Designing a minibinder for elongation factor P hydroxylase

How can a small helical protein grip a surface where charged and greasy side chains lie close together? The chosen site on elongation factor P hydroxylase from Gammaproteobacteria mixes arginines and acidic residues with valines and aromatic rings. A binder has to cover nonpolar surface without stranding a charge away from water or a partner.

Target sequence: MTHQYPDIIDIFNQTFFESFNTKLELGADEPIYLPADEEIPHHRIVFARGFYASALHEIAHWCVAGPERRLLEDFGYWYEPDGRTESVQAEFEKVEIRPQAYEWIIATSAGFPFNVSCDNLHGDFEPDRLAFMNKVHSEVMGIFEAGLPPRVKMLSEALRSFYDVEPLCTSQFIVK

Starting minibinder, 63 residues: MNLFQRARKIFRENKDLSPFERYMKVKKVVEELEEKGEISEDVAIDLHIYAMRIMGVIKDEDQ

Nothing here is measured in a lab: all structures and outcomes come from computation.

At the start, the binder's helix 3 runs along the site, with D42 paired to target R98, D46 paired to target R69, and I49 and M52 against target V95. Binder helix 1 rests near target E68, and helix 2 meets target E91. Mutations always refer to the binder, and each design is compared with the parent sequence, meaning the best one so far.

1. What does I45E do in helix 3? It is predicted to destabilize the complex greatly. Binder I45 lies against target R98, and the glutamate still touches that arginine but forms no salt bridge. The binder shifts, and its E41 loses its own salt bridge to R98. The position probably suits a nonpolar group lying along the arginine's carbon chain better than another acid next to binder E41 and D42. The parent stays.

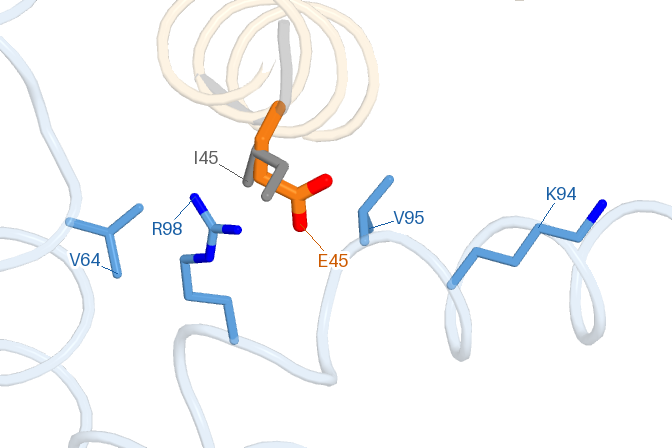
I45E near target V95 and R98, with the old side chain in gray, the new one in orange and target residues in blue. Only one of the repeated predictions is pictured each time, with dashes for its possible hydrogen bonds; the description keeps to bonds found in a majority of the models.

2. How does D46Y, one residue along, fare? A large drop in affinity is expected. Binder D46 forms a salt bridge with target R69, hydrogen-bonds to the backbone of target G66 and sits against target A65. The tyrosine design has no reliable placement on the target. A bulky neutral ring presumably cannot replace a short acid in this polar niche, and D46 is retained.

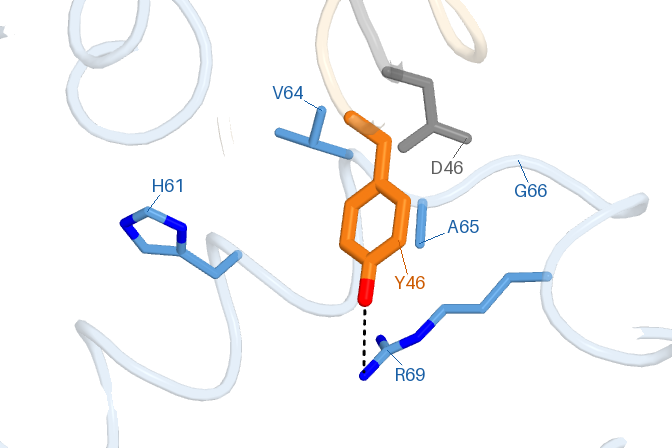
D46Y beside target A65, G66 and R69.

3. What happens with R53T in helix 3? Predicted affinity is essentially unchanged. Binder R53 forms a salt bridge with target D74 and hydrogen bonds to target H61 and the F75 backbone. Threonine only rests against F75, and binder M52 and M55 lose touch with target W78. The arginine also sits near the like charge of target R69, so its costs may offset its bonds. The parent is kept.

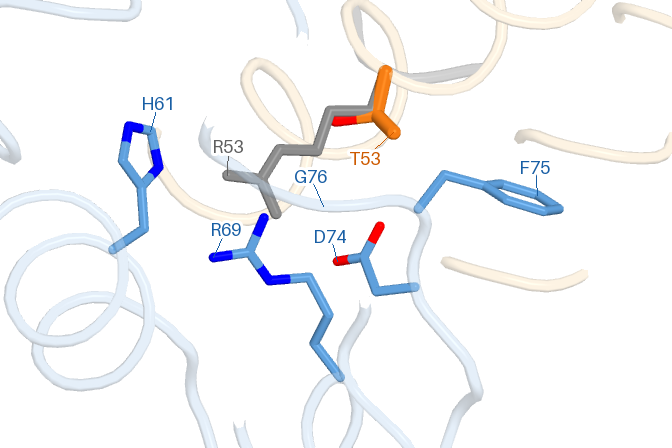
R53T with target H61, R69, D74 and F75.

4. What comes of combining F4M, F20L, Y50E and E61R? Together they are predicted to destabilize the complex severely, and no dependable binding position emerges. In the parent, binder F4 and Y50 both lie on target R69 and L72, F20 covers target S87, V88 and E91, and binder E61 has no steady partner. Stripping aromatic rings from all three helices plausibly costs too much packing, but no single mutation can be blamed. None is kept.

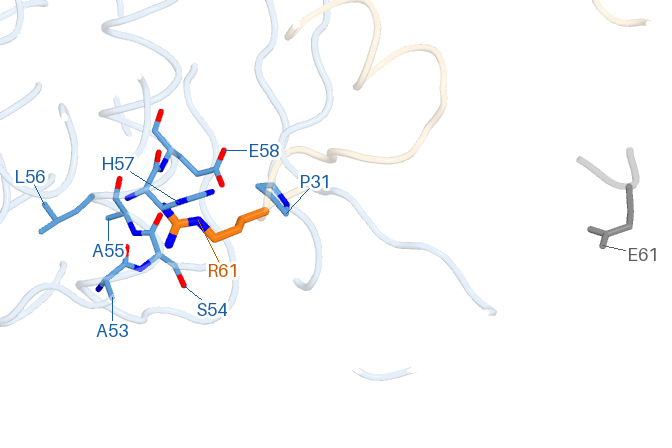
E61R overlaid on the parent's pose, with target P31 and A53 through E58.

5. And D46N, H48I, M52L and E61R together? This set is expected to reduce affinity sharply. Binder N46 hydrogen-bonds to target R69 and the backbone of V64 and G66, but cannot form a salt bridge. Binder L52 keeps target E91 and V95 while losing W78. Position 48 still only grazes target V95, and binder R61 finds no partner. The binder shifts, pulling I45 off target R98 and I49 off target P99. The lost charge at 46 is one candidate cause, though it is not isolated, and the parent stands.

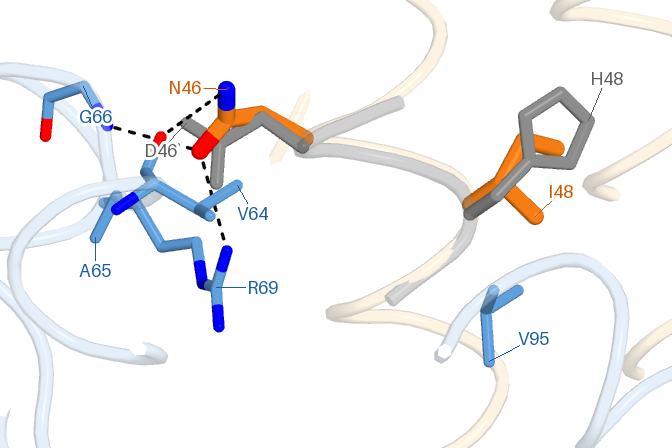
D46N and H48I near target V64, G66, R69 and V95.

6. Does V57I, at the end of helix 3, change anything? The complex is predicted to be about as stable as before. Isoleucine leans on target F75 just as valine does, while binder R53 stops packing against that ring. The extra carbon seems to bring no net benefit, so the parent remains.

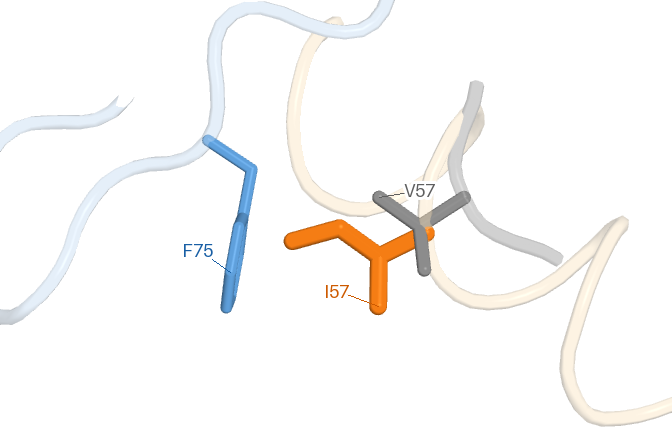
V57I next to target F75.

7. How is M52R in helix 3 received? The prediction is a strongly destabilized complex. Binder M52 nestles among target W78, E91 and V95. Arginine keeps W78 and V95, reaches target F92 and even forms a salt bridge with target E96, while binder E41 loses its pairing with target R98. The new ion pair probably does not repay the cost of bringing a charge into largely nonpolar surroundings. Methionine stays.

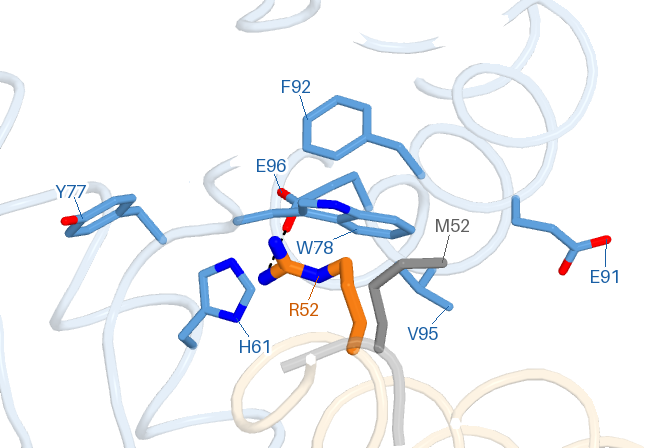
M52R among target W78, F92, V95 and E96.

8. What follows from D42N, early in helix 3? Affinity is expected to hold roughly steady. The salt bridge from binder D42 to target R98 becomes a hydrogen bond from the asparagine. A neutral polar partner appears sufficient here, perhaps because binder E41 also supplies a negative charge. With nothing gained, the parent keeps D42.

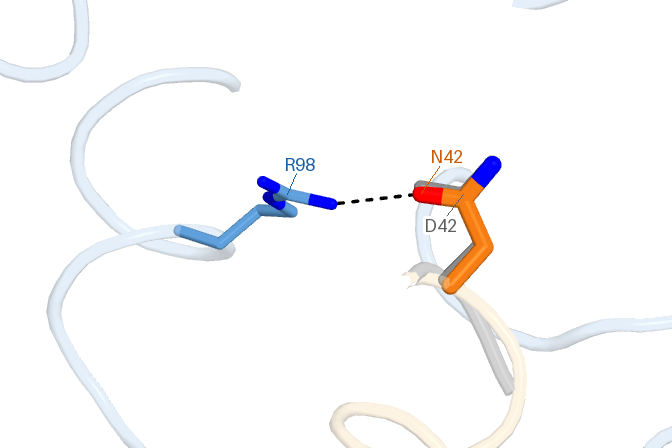
D42N facing target R98.

9. What do F4N, I45R, R53H and G56K do as a group? They are predicted to destabilize the complex heavily, leaving its arrangement uncertain. Binder F4 gives up the ring that covers target E68, R69 and L72, and I45R puts a positive charge where the parent touches target R98. R53H removes the arginine that pairs with target D74, and G56K adds a long chain near target W78. Repulsion or lost packing could each contribute, and the whole set is dropped.

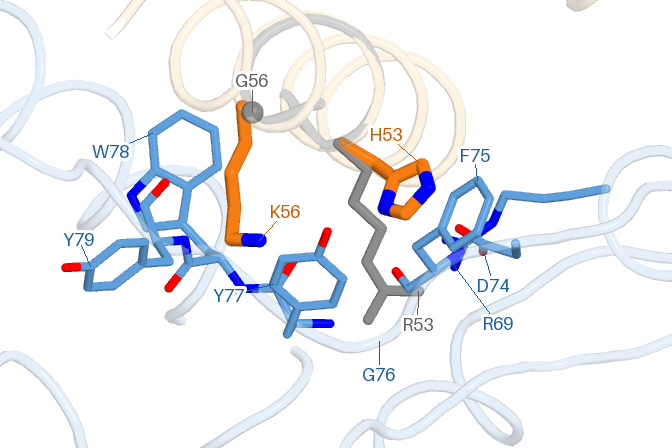
R53H and G56K overlaid on the parent's pose, near target D74, F75 and W78.

10. What about L3K, at the start of helix 1? It is expected to reduce affinity greatly, and the binder has no trustworthy placement. Binder L3 only brushes target E68, so the contacts do not explain the loss. The leucine may help support the binder's own fold, but that is conjecture. L3 stays.

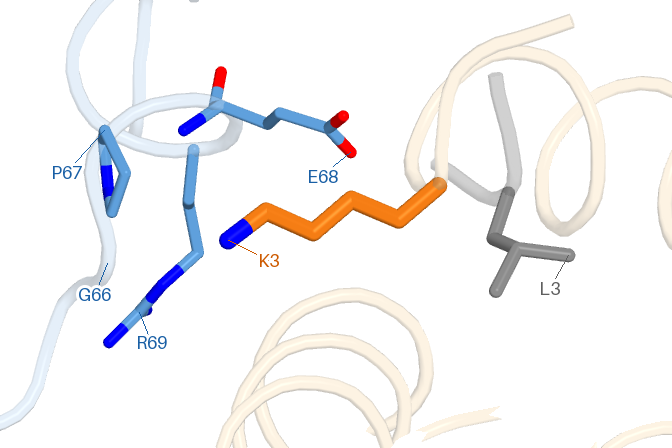
L3K overlaid on the parent's pose, near target P67, E68 and R69.

11. Where do N2K, F4Y, E41R and D46W lead? The result is a large predicted destabilization, with no clear binding mode. Binder N2 lies at the fringe of target E68, and F4Y adds a hydroxyl to the ring beside it. E41R reverses a charge that pairs with target R98, and D46W removes the acid that pairs with target R69. The loss echoes D46Y, although the other mutations may share responsibility. The parent is unchanged.

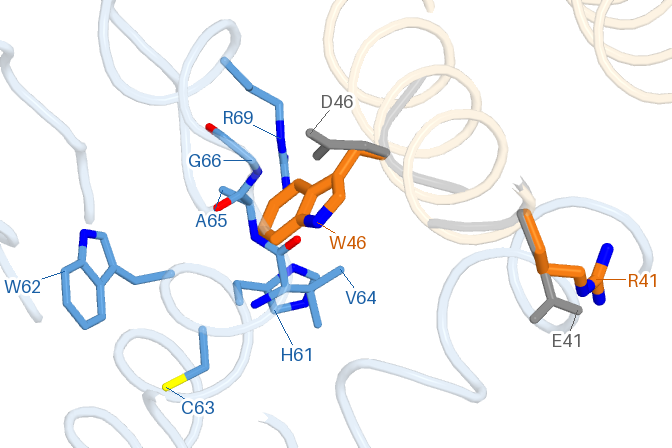
D46W and E41R overlaid on the parent's pose, with target V64, A65, G66 and R69.

12. How do F20K, Y23K, D42E and I49V perform together? Expected affinity falls steeply, and the complex cannot be modelled with confidence. In helix 2, lysines replace binder F20, which covers target S87, V88 and E91, and Y23, which hydrogen-bonds to E91. D42E lengthens an acid facing target R98, and I49V shortens a side chain touching target R69, V95 and P99. Lysine may be a poor substitute for ring packing even near an acid, but this design cannot separate the causes. It is set aside.

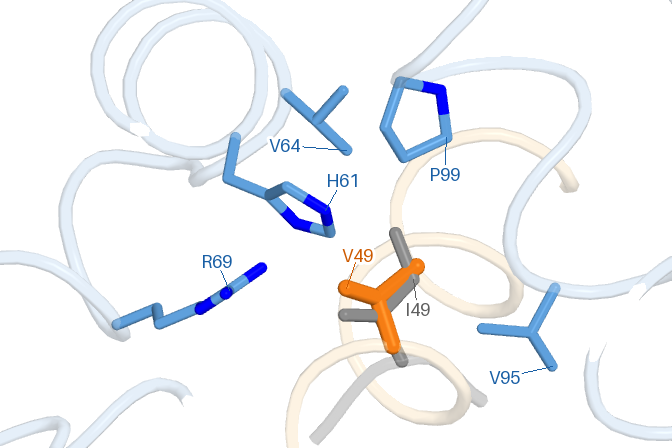
I49V with target R69, V95 and P99.

13. What is the effect of H48Q in helix 3? The predicted stability of the complex hardly moves. Histidine and glutamine alike make only glancing contact with target V95, so this binder position seems peripheral. The parent keeps H48.

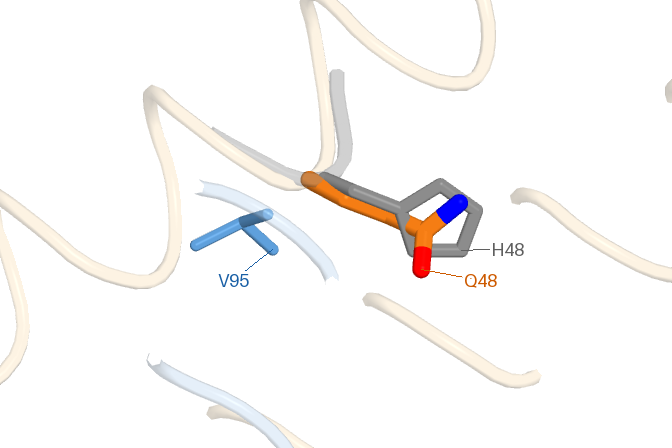
H48Q near target V95.

14. What does I49V do by itself? It is predicted to stabilize the complex, and this design becomes the parent sequence. Binder V49 stays on target V95 but draws back from R69 and P99. Meanwhile, binder Y50 comes to rest against target D74, and binder R53 gains a salt bridge with target E58. The smaller side chain may let helix 3 settle more comfortably. The loss in design 12 therefore probably comes from the other mutations or from their combination.

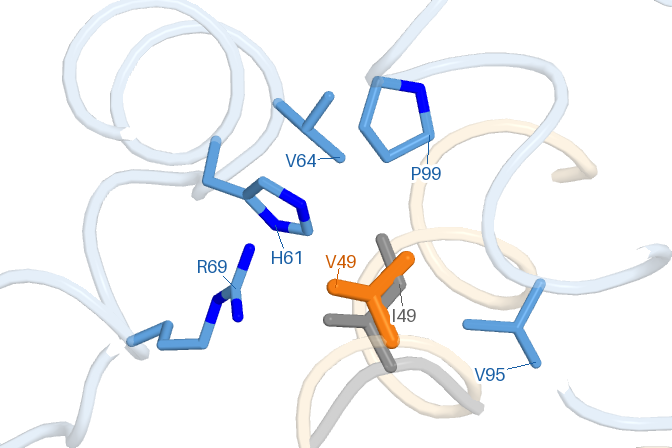
I49V amid target V64, R69, V95 and P99.

15. What does the same substitution do one turn away, as I45V? No appreciable change in affinity is expected. Binder V45 lies against target R98 as isoleucine does. Read alongside I45E, this suggests that nonpolar character matters more here than exact length. The parent continues with I45.

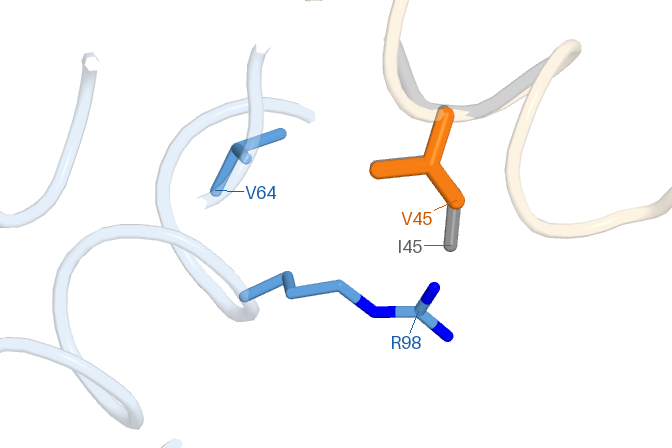
I45V with target V64 and R98.

16. How does V57A turn out? It is expected to enhance affinity, and it joins I49V in the parent sequence. Alanine still touches target F75. Binder Y50 gains a hydrogen bond to the backbone of target E73, and K59 a salt bridge with target E30, although binder E41 lets go of target R98. Since isoleucine brings no gain at 57, bulk seems unnecessary, and a methyl group may let the binder's tail approach more closely.

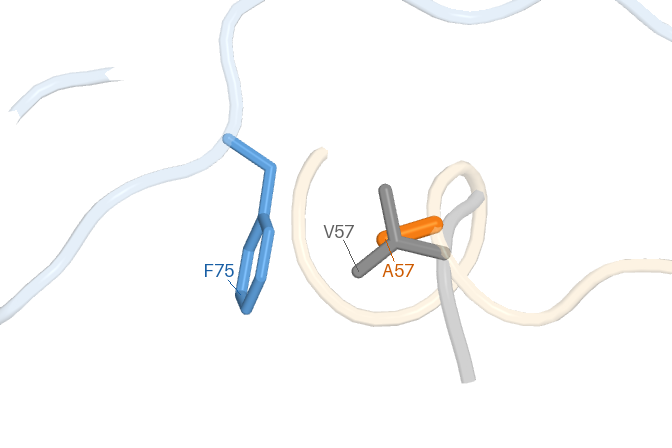
V57A beside target F75.

17. What results from F11M, M24Y, R53S and D60K together? The set is predicted to stabilize the complex and is carried forward. Binder S53 hydrogen-bonds to target D74 and the F75 backbone, giving up the arginine's salt bridges but also its nearness to the like-charged target R69. Binder K60 forms a salt bridge with target E30, where D60 has no steady partner, and K59 switches from E30 to target E80. Binder M11 and Y24 make no lasting target contact. Binder E41 regains target R98 and V49 returns to target R69, while Y50 loses its bond to target E73. Better charge matching is a plausible reason for the gain, but no mutation earns individual credit.

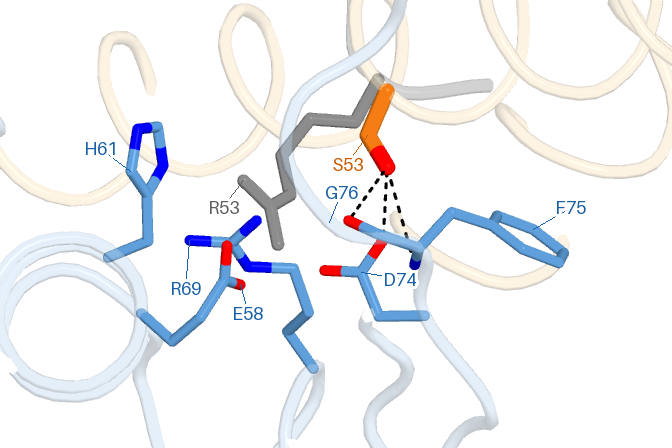
R53S with target H61, R69, D74 and F75.

Design 17 is the best overall, carrying F11M, M24Y, I49V, R53S, V57A and D60K. Its interface is modelled with confidence, and its predicted affinity is far higher than that of the starting design.

Final sequence: MNLFQRARKIMRENKDLSPFERYYKVKKVVEELEEKGEISEDVAIDLHVYAMSIMGAIKKEDQ

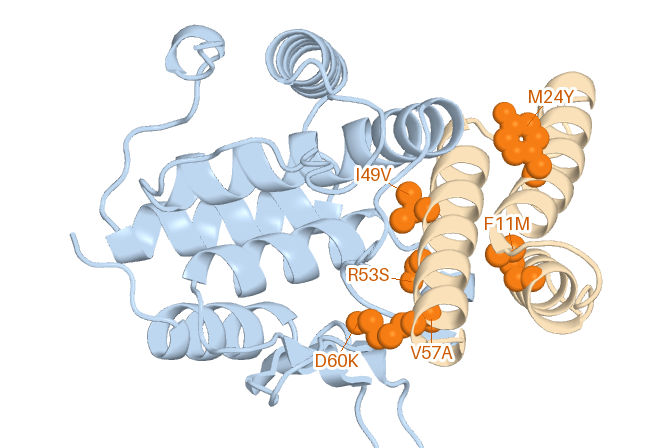
The whole final complex, with the target in pale blue, the binder in pale orange and side chains that differ from the start as orange spheres.

What does this target want from a binder? The predictions favor an interface carried by helix 3, with a short acid at binder position 46 to meet target R69 and the G66 backbone. They favor nonpolar side chains around it: isoleucine or valine at 45 against target R98, valine at 49 and methionine at 52 against target V95, and a small alanine at 57 on target F75. Binder position 42 accepts either aspartate or asparagine.

Other preferences rest on mutations made in groups and are less certain. The best design keeps aromatic rings at binder positions 4, 20, 23 and 50, which meet the target around R69 and E91. It also has a small hydrogen-bonding residue at 53 facing target D74, and lysines at 59 and 60 facing target E80 and E30.

The predictions argue against a bulky ring at binder position 46, an acid at 45, an arginine at 52 and, for reasons that are unclear, a lysine at 3. They favor keeping charges out of the nonpolar patches, even when an opposite charge lies within reach.